Substitutions in a nanobody against a Chitinimonas Hpt domain-containing protein

The target is an Hpt domain-containing protein from Chitinimonas: MMDLHGNTTEFQERLLATFWREAQGHIDAMTPLLAWLEPAASGDNQVRALERLFREAHGLKGAAQVVDRPEIAAQSRQLERLVMSVRQCEQPITSAQAAALIDAVAATQHAVLRDKQG

The starting nanobody, numbered sequentially along its chain: QVKLEESGGGSVQAGGSLRLSCAASGHIYRIFNMGWFRQVPGKEREGVARIHTEDGLIWYADSVRDRFTISQDNAKNTVYLQMNSLKLEDTAIYYCTLEYLAPSGGYVSAKVWGQGTQVTVSS

Modelled complex:
Amino acid sequence: MMDLHGNTTEFQERLLATFWREAQGHIDAMTPLLAWLEPAASGDNQVRALERLFREAHGLKGAAQVVDRPEIAAQSRQLERLVMSVRQCEQPITSAQAAALIDAVAATQHAVLRDKQG
Amino acid sequence: QVKLEESGGGSVQAGGSLRLSCAASGHIYRIFNMGWFRQVPGKEREGVARIHTEDGLIWYADSVRDRFTISQDNAKNTVYLQMNSLKLEDTAIYYCTLEYLAPSGGYVSAKVWGQGTQVTVSS
Repeated sequence: MMDLHGNTTEFQERLLATFWREAQGHIDAMTPLLAWLEPAASGDNQVRALERLFREAHGLKGAAQVVDRPEIAAQSRQLERLVMSVRQCEQPITSAQAAALIDAVAATQHAVLRDKQG
Repeated sequence: QVKLEESGGGSVQAGGSLRLSCAASGHIYRIFNMGWFRQVPGKEREGVARIHTEDGLIWYADSVRDRFTISQDNAKNTVYLQMNSLKLEDTAIYYCTLEYLAPSGGYVSAKVWGQGTQVTVSS
């Protein structure tokens, strides 16, 4: 066991590599769900799609907190909160709510991709 | 490359049934959505049915609701369209669609269409 200057670089690199793979999985799953959140979609489909979108945002937020990526965590939290507020509203989803979900998903995806690149 | 192979089209009398199949093959990491569109010559392409493969969400166009059933076999990357109580207006070229993730130095989201299969309903 070697650790003269804190944690081993290999462990930190493995933790981050796992995070990036998991984060990519989360953001990749989000956009296809938006097709199921249109105002004309059935209420059951909308509820189930919102539940899945919440789980993806919640998982990404938690993972980002573990690896200390506060911008990703913040965007994930904002998406999570928006999904919760939409879930609490009457059905069906309004056009304004659908547009907000599209924008919040894009912002979350952008935060991950920017941080991963740089 | 990812390819969609549609089968099961053909001719049938009104009131009859057909079952379409669409098998996805190629370099696929993850499938998100599969579905069916149709096109009558001279008219715009319209959606028929869609399925979110991981969560099982299903959508149908109003014109086919209660007559058509979409289903999937995830082990085979295959979606099916059971078409019952067929009407003359169901005559069209039916196209399978796939939204998926391909491995490529990471993962790349992509959409692909099948070649189409003819369905003809006669009186």

All structures and outcomes here are computational predictions, not measurements.

The first variant combines Arg30Asn in CDR1 with Arg50Glu in CDR2. The nanobody's Arg30 hydrogen-bonds to the backbone of target Gly25 and sits near the like-charged target Arg52, while Arg50 rests against target Trp36. Computed binding goes down sharply, so the starting design remains the baseline. No reliable pose emerges. Glutamate may be a poorer partner than arginine for the tryptophan ring, but either substitution could be responsible.

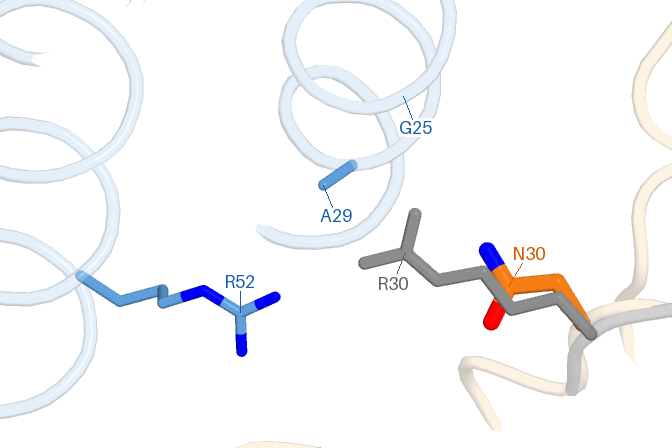
Arg30Asn laid onto the starting pose near target Gly25, Ala29 and Arg52, with the old side chain gray, the new one orange and target residues blue. Dashes in these pictures mark polar contacts in a single prediction; the discussion ignores those that don't recur across predictions.

Next come Leu57Pro in CDR2 and Tyr107Glu in CDR3. Leu57 nestles among target Trp36, Asn45, Arg48 and Ala49, whereas Tyr107 only grazes target Gln24 and Asp28. The predicted effect is strongly negative, and the complex cannot be placed with confidence. Proline could distort the loop and give up leucine's packing, while glutamate could bring a negative charge close to target Asp28.

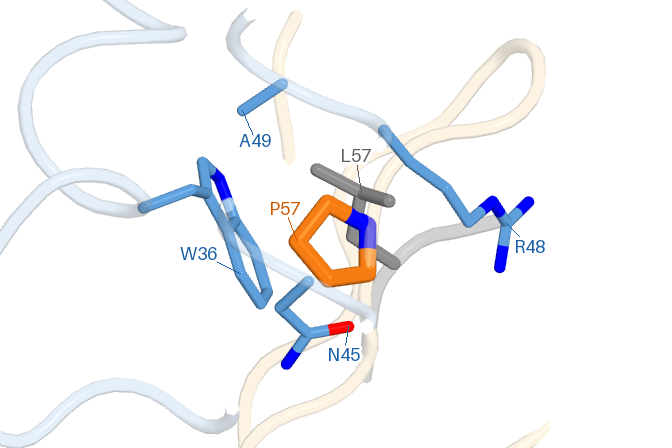
Leu57Pro laid onto the starting pose, with target Trp36, Asn45, Arg48 and Ala49.

Arg30Lys and Phe32Tyr both alter CDR1, where Arg30 bonds to the target's Gly25 backbone and Phe32 lies against its Asp28, Ala29 and Pro32. Computed binding goes down, and the pair is dropped. Both substitutions are chemically conservative, and without a dependable pose the cause stays unclear.

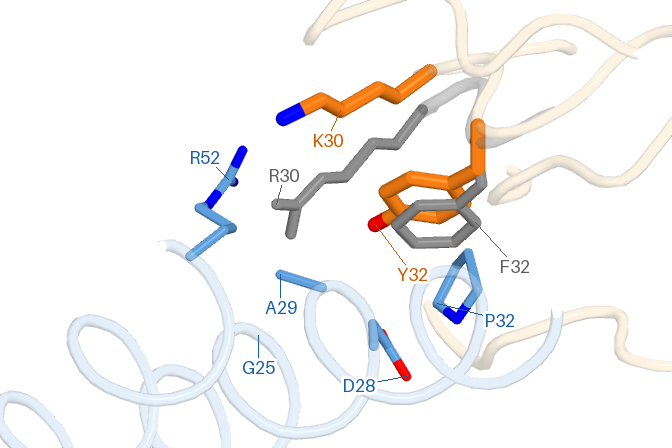
Phe32Tyr and Arg30Lys, with target Gly25, Asp28, Ala29, Pro32 and Arg52.

In CDR2, Asp55Trp is paired with Leu57Asp. Asp55 forms a salt bridge with target Arg52 and a backbone hydrogen bond to target Arg48, and Leu57 fills its niche beside target Trp36. The predicted effect is negative and large, with no trustworthy pose. A charged aspartate is probably ill suited to leucine's niche, and tryptophan may be too bulky at 55.

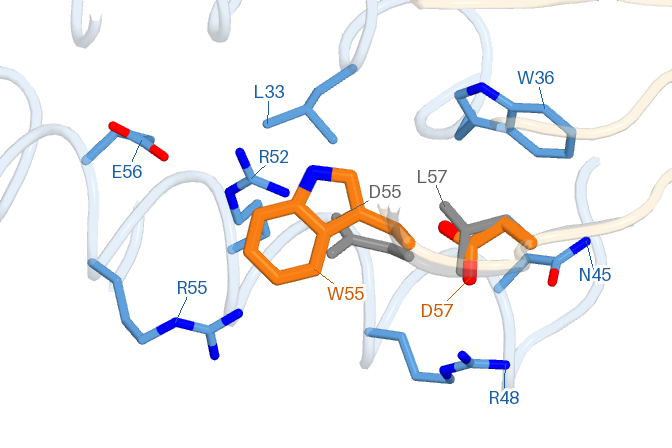
Leu57Asp and Asp55Trp laid onto the starting pose, with target residues including Trp36, Arg48 and Arg52.

Another variant changes the same salt-bridging aspartate and packed leucine through Asp55Arg and Leu57Phe. Computed binding goes down steeply, again leaving the pose uncertain. Arginine would face the positive charge of target Arg52, and a rigid phenyl ring may not fit where leucine does.

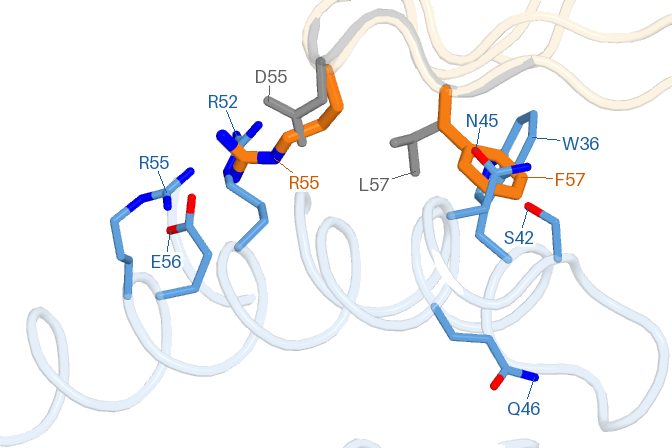
Leu57Phe and Asp55Arg laid onto the starting pose, with target residues including Trp36, Asn45 and Arg52.

Ile31Ser in CDR1 and Pro103Leu in CDR3 replace two residues that have no consistent contact with the target. Computed binding goes up, and this variant becomes the baseline. The pose shifts: Leu103 reaches target Ala106 and Gln109, and Ser31 brushes target Asp28, Ala29 and Pro32. The nanobody's Asn33 gains packing on target Trp36, its His52 meets target Pro32, and its Arg50 bonds to the target's Ala35 backbone, while Phe32 and Leu101 give up some contacts. Leucine's hydrophobic reach plausibly provides a new anchor, though serine may contribute too.

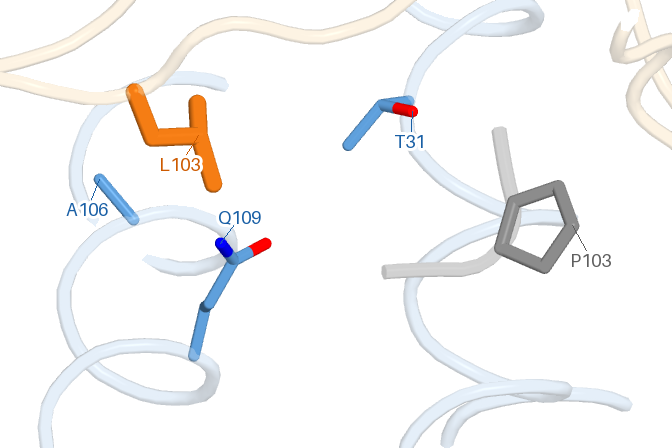
Pro103Leu beside target Thr31, Ala106 and Gln109, with the old binder laid onto the new pose.

On this baseline come Asp55Val, Gly56Asp and Tyr107Leu. Asp55 still pairs with target Arg52, Gly56 scarcely meets target Arg48, and Tyr107 now lies on target Leu34 and Ile102. The predicted effect is positive, so all three are carried forward. Val55 packs against both arginines, and Asp56 makes a salt bridge and a backbone hydrogen bond with Arg48. Leu107 keeps tyrosine's partners and adds target Ala35, which Leu101 also gains, while Leu103 trades target Gln109 for Val105. Arginine has a nonpolar stem that can suit valine, and leucine matches the aliphatic patch around Leu34, but the credit cannot be divided.

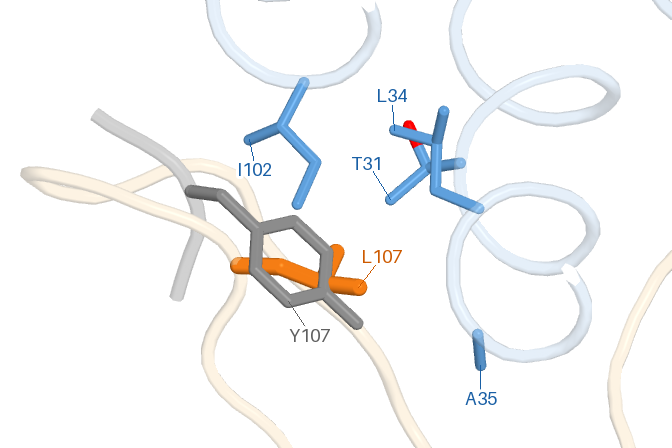
Tyr107Leu with target Thr31, Leu34, Ala35 and Ile102.

Leu57Met and Ala102Ser change the leucine beside target Trp36 and a CDR3 alanine that just reaches target Thr31. Computed binding is essentially unchanged, and the baseline stays. Met57 keeps all of leucine's partners, suggesting that this niche accepts a flexible hydrophobic chain. Ser102 has no lasting contact, Leu103 regains target Gln109, and Leu101 and Leu107 lose target Ala35.

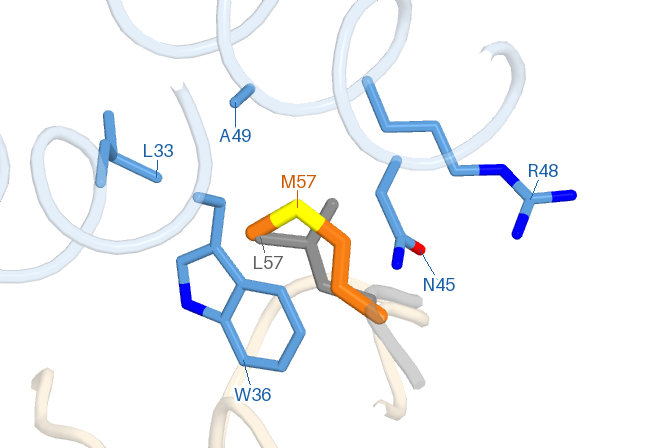
Leu57Met with target Leu33, Trp36, Asn45, Arg48 and Ala49.

Asn33Asp is then combined with Val55Asp and Asp56Gly. In CDR1, Asn33 hydrogen-bonds to target Trp36 and the backbone of target Pro32, while Val55 and Asp56 engage the target's arginines. The predicted effect is heavily negative, and no convincing pose is found. Positions 55 and 56 simply return to their starting residues, which casts suspicion on Asn33Asp without isolating it. Unlike asparagine, a charged aspartate side chain cannot donate a hydrogen bond to a backbone carbonyl.

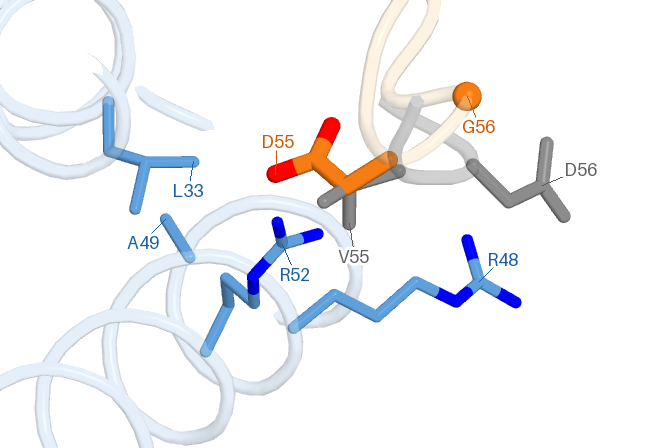
Val55Asp and Asp56Gly laid onto the baseline pose, with target Leu33, Arg48, Ala49 and Arg52.

The next variant carries Arg50Lys, Val55Ala and Leu101Met. Arg50 touches target Ala35 and Trp36, Val55 leans on target Arg48 and Arg52, and Leu101 covers target Thr31, Pro32 and Ala35. Computed binding goes down. Met101 retains leucine's contacts, but Lys50 loses the hydrogen bond to Ala35, and Ala55 only skims Arg52. The shorter side chains at 50 and 55 may cost more than is recovered elsewhere, where Arg30 forms a salt bridge with target Glu56 and Glu54 adds a backbone bond to target Arg52.

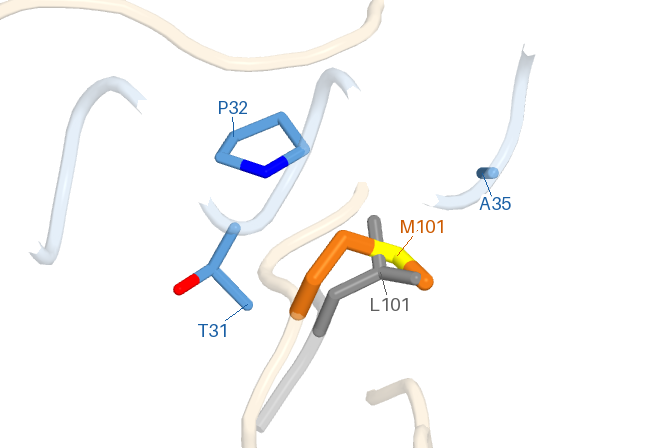
Leu101Met with target Thr31, Pro32 and Ala35.

Ser31Ile, Asp56Gly and Leu101Arg replace a lightly touching serine, the aspartate paired with target Arg48, and the leucine over target Pro32. The predicted effect is neutral, and the baseline is kept. The pose moves, Arg101 forms a salt bridge with target Asp28, and Phe32 recovers its starting contacts. Meanwhile Ile31 disengages, Gly56 loses the salt bridge, and Leu103 leaves target Val105 and Ala106. Gains and losses appear to cancel.

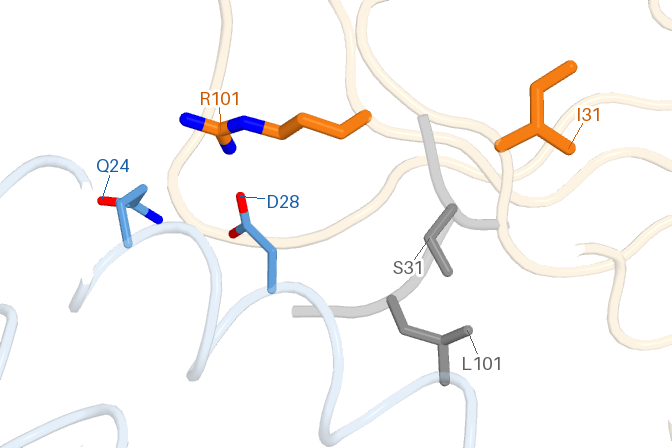
Leu101Arg and Ser31Ile with target Gln24 and Asp28, the old binder laid onto the new pose.

His52Asn and Val55Asp both fall in CDR2. The nanobody's His52 sits against target Pro32, Leu33 and Trp36, and Val55 against target Arg48 and Arg52. Computed binding goes down by a wide margin. Asn52 holds only Trp36, and Asp55 restores the salt bridge to Arg52 but loses the packing on Arg48. The histidine ring probably fills space that asparagine cannot, although the aspartate may share the blame.

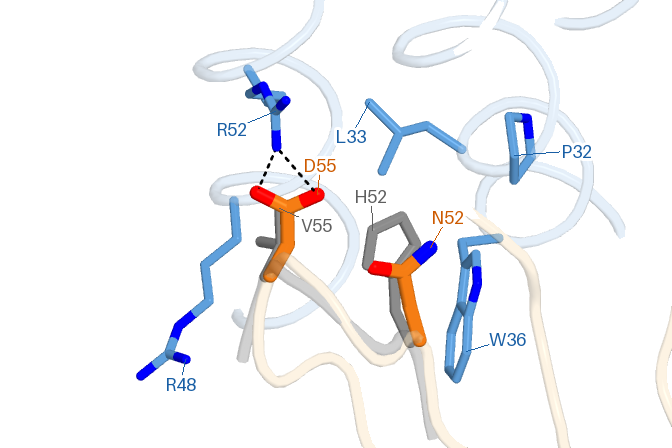
Val55Asp and His52Asn with target Pro32, Leu33, Trp36, Arg48 and Arg52.

Val55Asp is also tried with Leu103Pro, replacing the valine on the target's arginines and the leucine on its Thr31, Val105 and Ala106. The predicted effect is negative. Asp55 regains its original bonds, but neighboring Asp56 loses its packing and backbone bond with target Arg48, and Pro103 makes no stable contact. This fits a role for Leu103 as an anchor, though both reversions may matter.

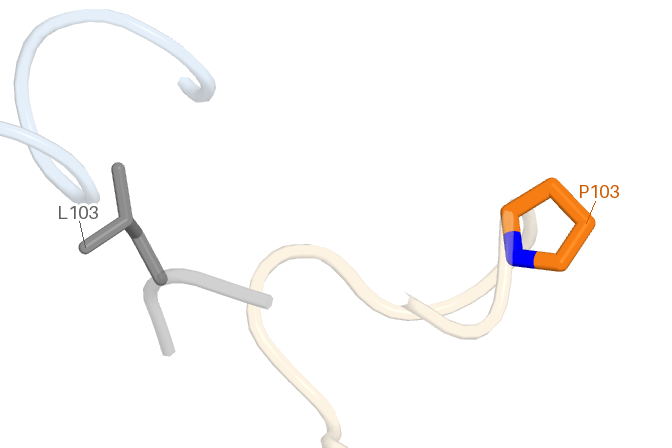
Leu103Pro with the old binder laid onto the new pose and no target residue near enough to draw.

Asp56Lys reverses the charge facing target Arg48, and Ala102Ser again changes the alanine near target Thr31. Computed binding holds about level, so neither is adopted. Lys56 loses the salt bridge and packing but keeps the backbone hydrogen bond, and Ser102 has no persistent contact. The salt bridge at 56 therefore seems dispensable.

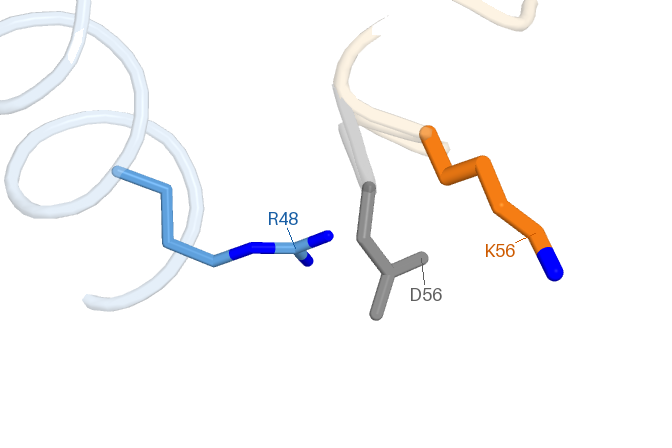
Asp56Lys beside target Arg48.

Ile51Met changes a CDR2 residue at the fringe of target Trp36, and Leu101Ile changes the leucine on target Thr31, Pro32 and Ala35. Computed binding goes up, making this the baseline. Both new residues keep the same partners, so the contacts do not explain the gain.

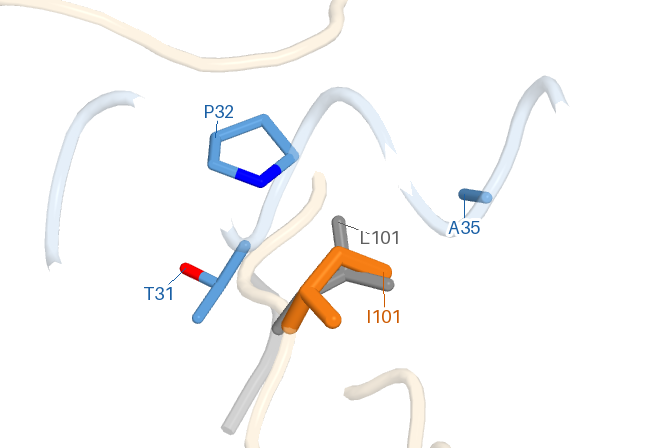
Leu101Ile with target Thr31, Pro32 and Ala35.

This design is the best overall, with a confidently modelled interface and predicted binding far above the start. It carries Ile31Ser, Ile51Met, Asp55Val, Gly56Asp, Leu101Ile, Pro103Leu and Tyr107Leu.

Its sequence is: QVKLEESGGGSVQAGGSLRLSCAASGHIYRSFNMGWFRQVPGKEREGVARMHTEVDLIWYADSVRDRFTISQDNAKNTVYLQMNSLKLEDTAIYYCTLEYIALSGGLVSAKVWGQGTQVTVSS

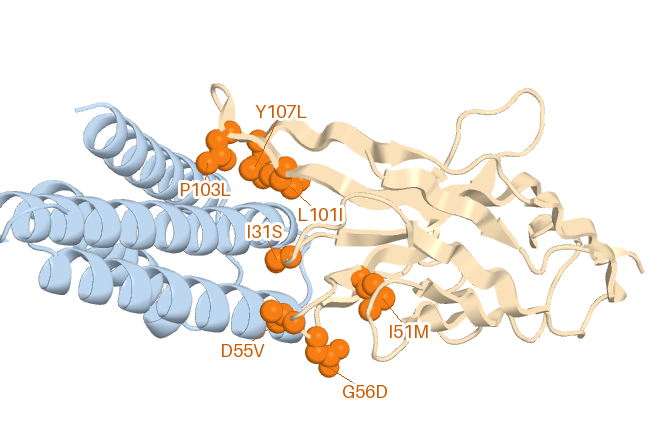
The final complex, with the target pale blue, the nanobody pale orange and side chains that differ from the start as orange spheres.

The predictions favor a binder that surrounds target Trp36 with Asn33 for hydrogen bonding, Arg50, His52 and Trp59 for packing, and leucine or methionine at 57. Facing the target's Arg48 and Arg52, they favor valine at 55 beside the salt-bridging Glu54, while position 56 tolerates either charge. In CDR3 they favor aliphatic side chains: Ile101 over target Thr31, Pro32 and Ala35, Leu103 against target Val105 and Ala106, and Leu107 on target Leu34 and Ile102.

Since substitutions always came in groups, the cautions are inferences. The predictions argue against acidic residues at nanobody positions 33, 50 and 57, proline at 57 or 103, smaller side chains at 50 and 52, and bulky ones at 55. On this helical surface, close nonpolar packing appears more dependable than an added salt bridge.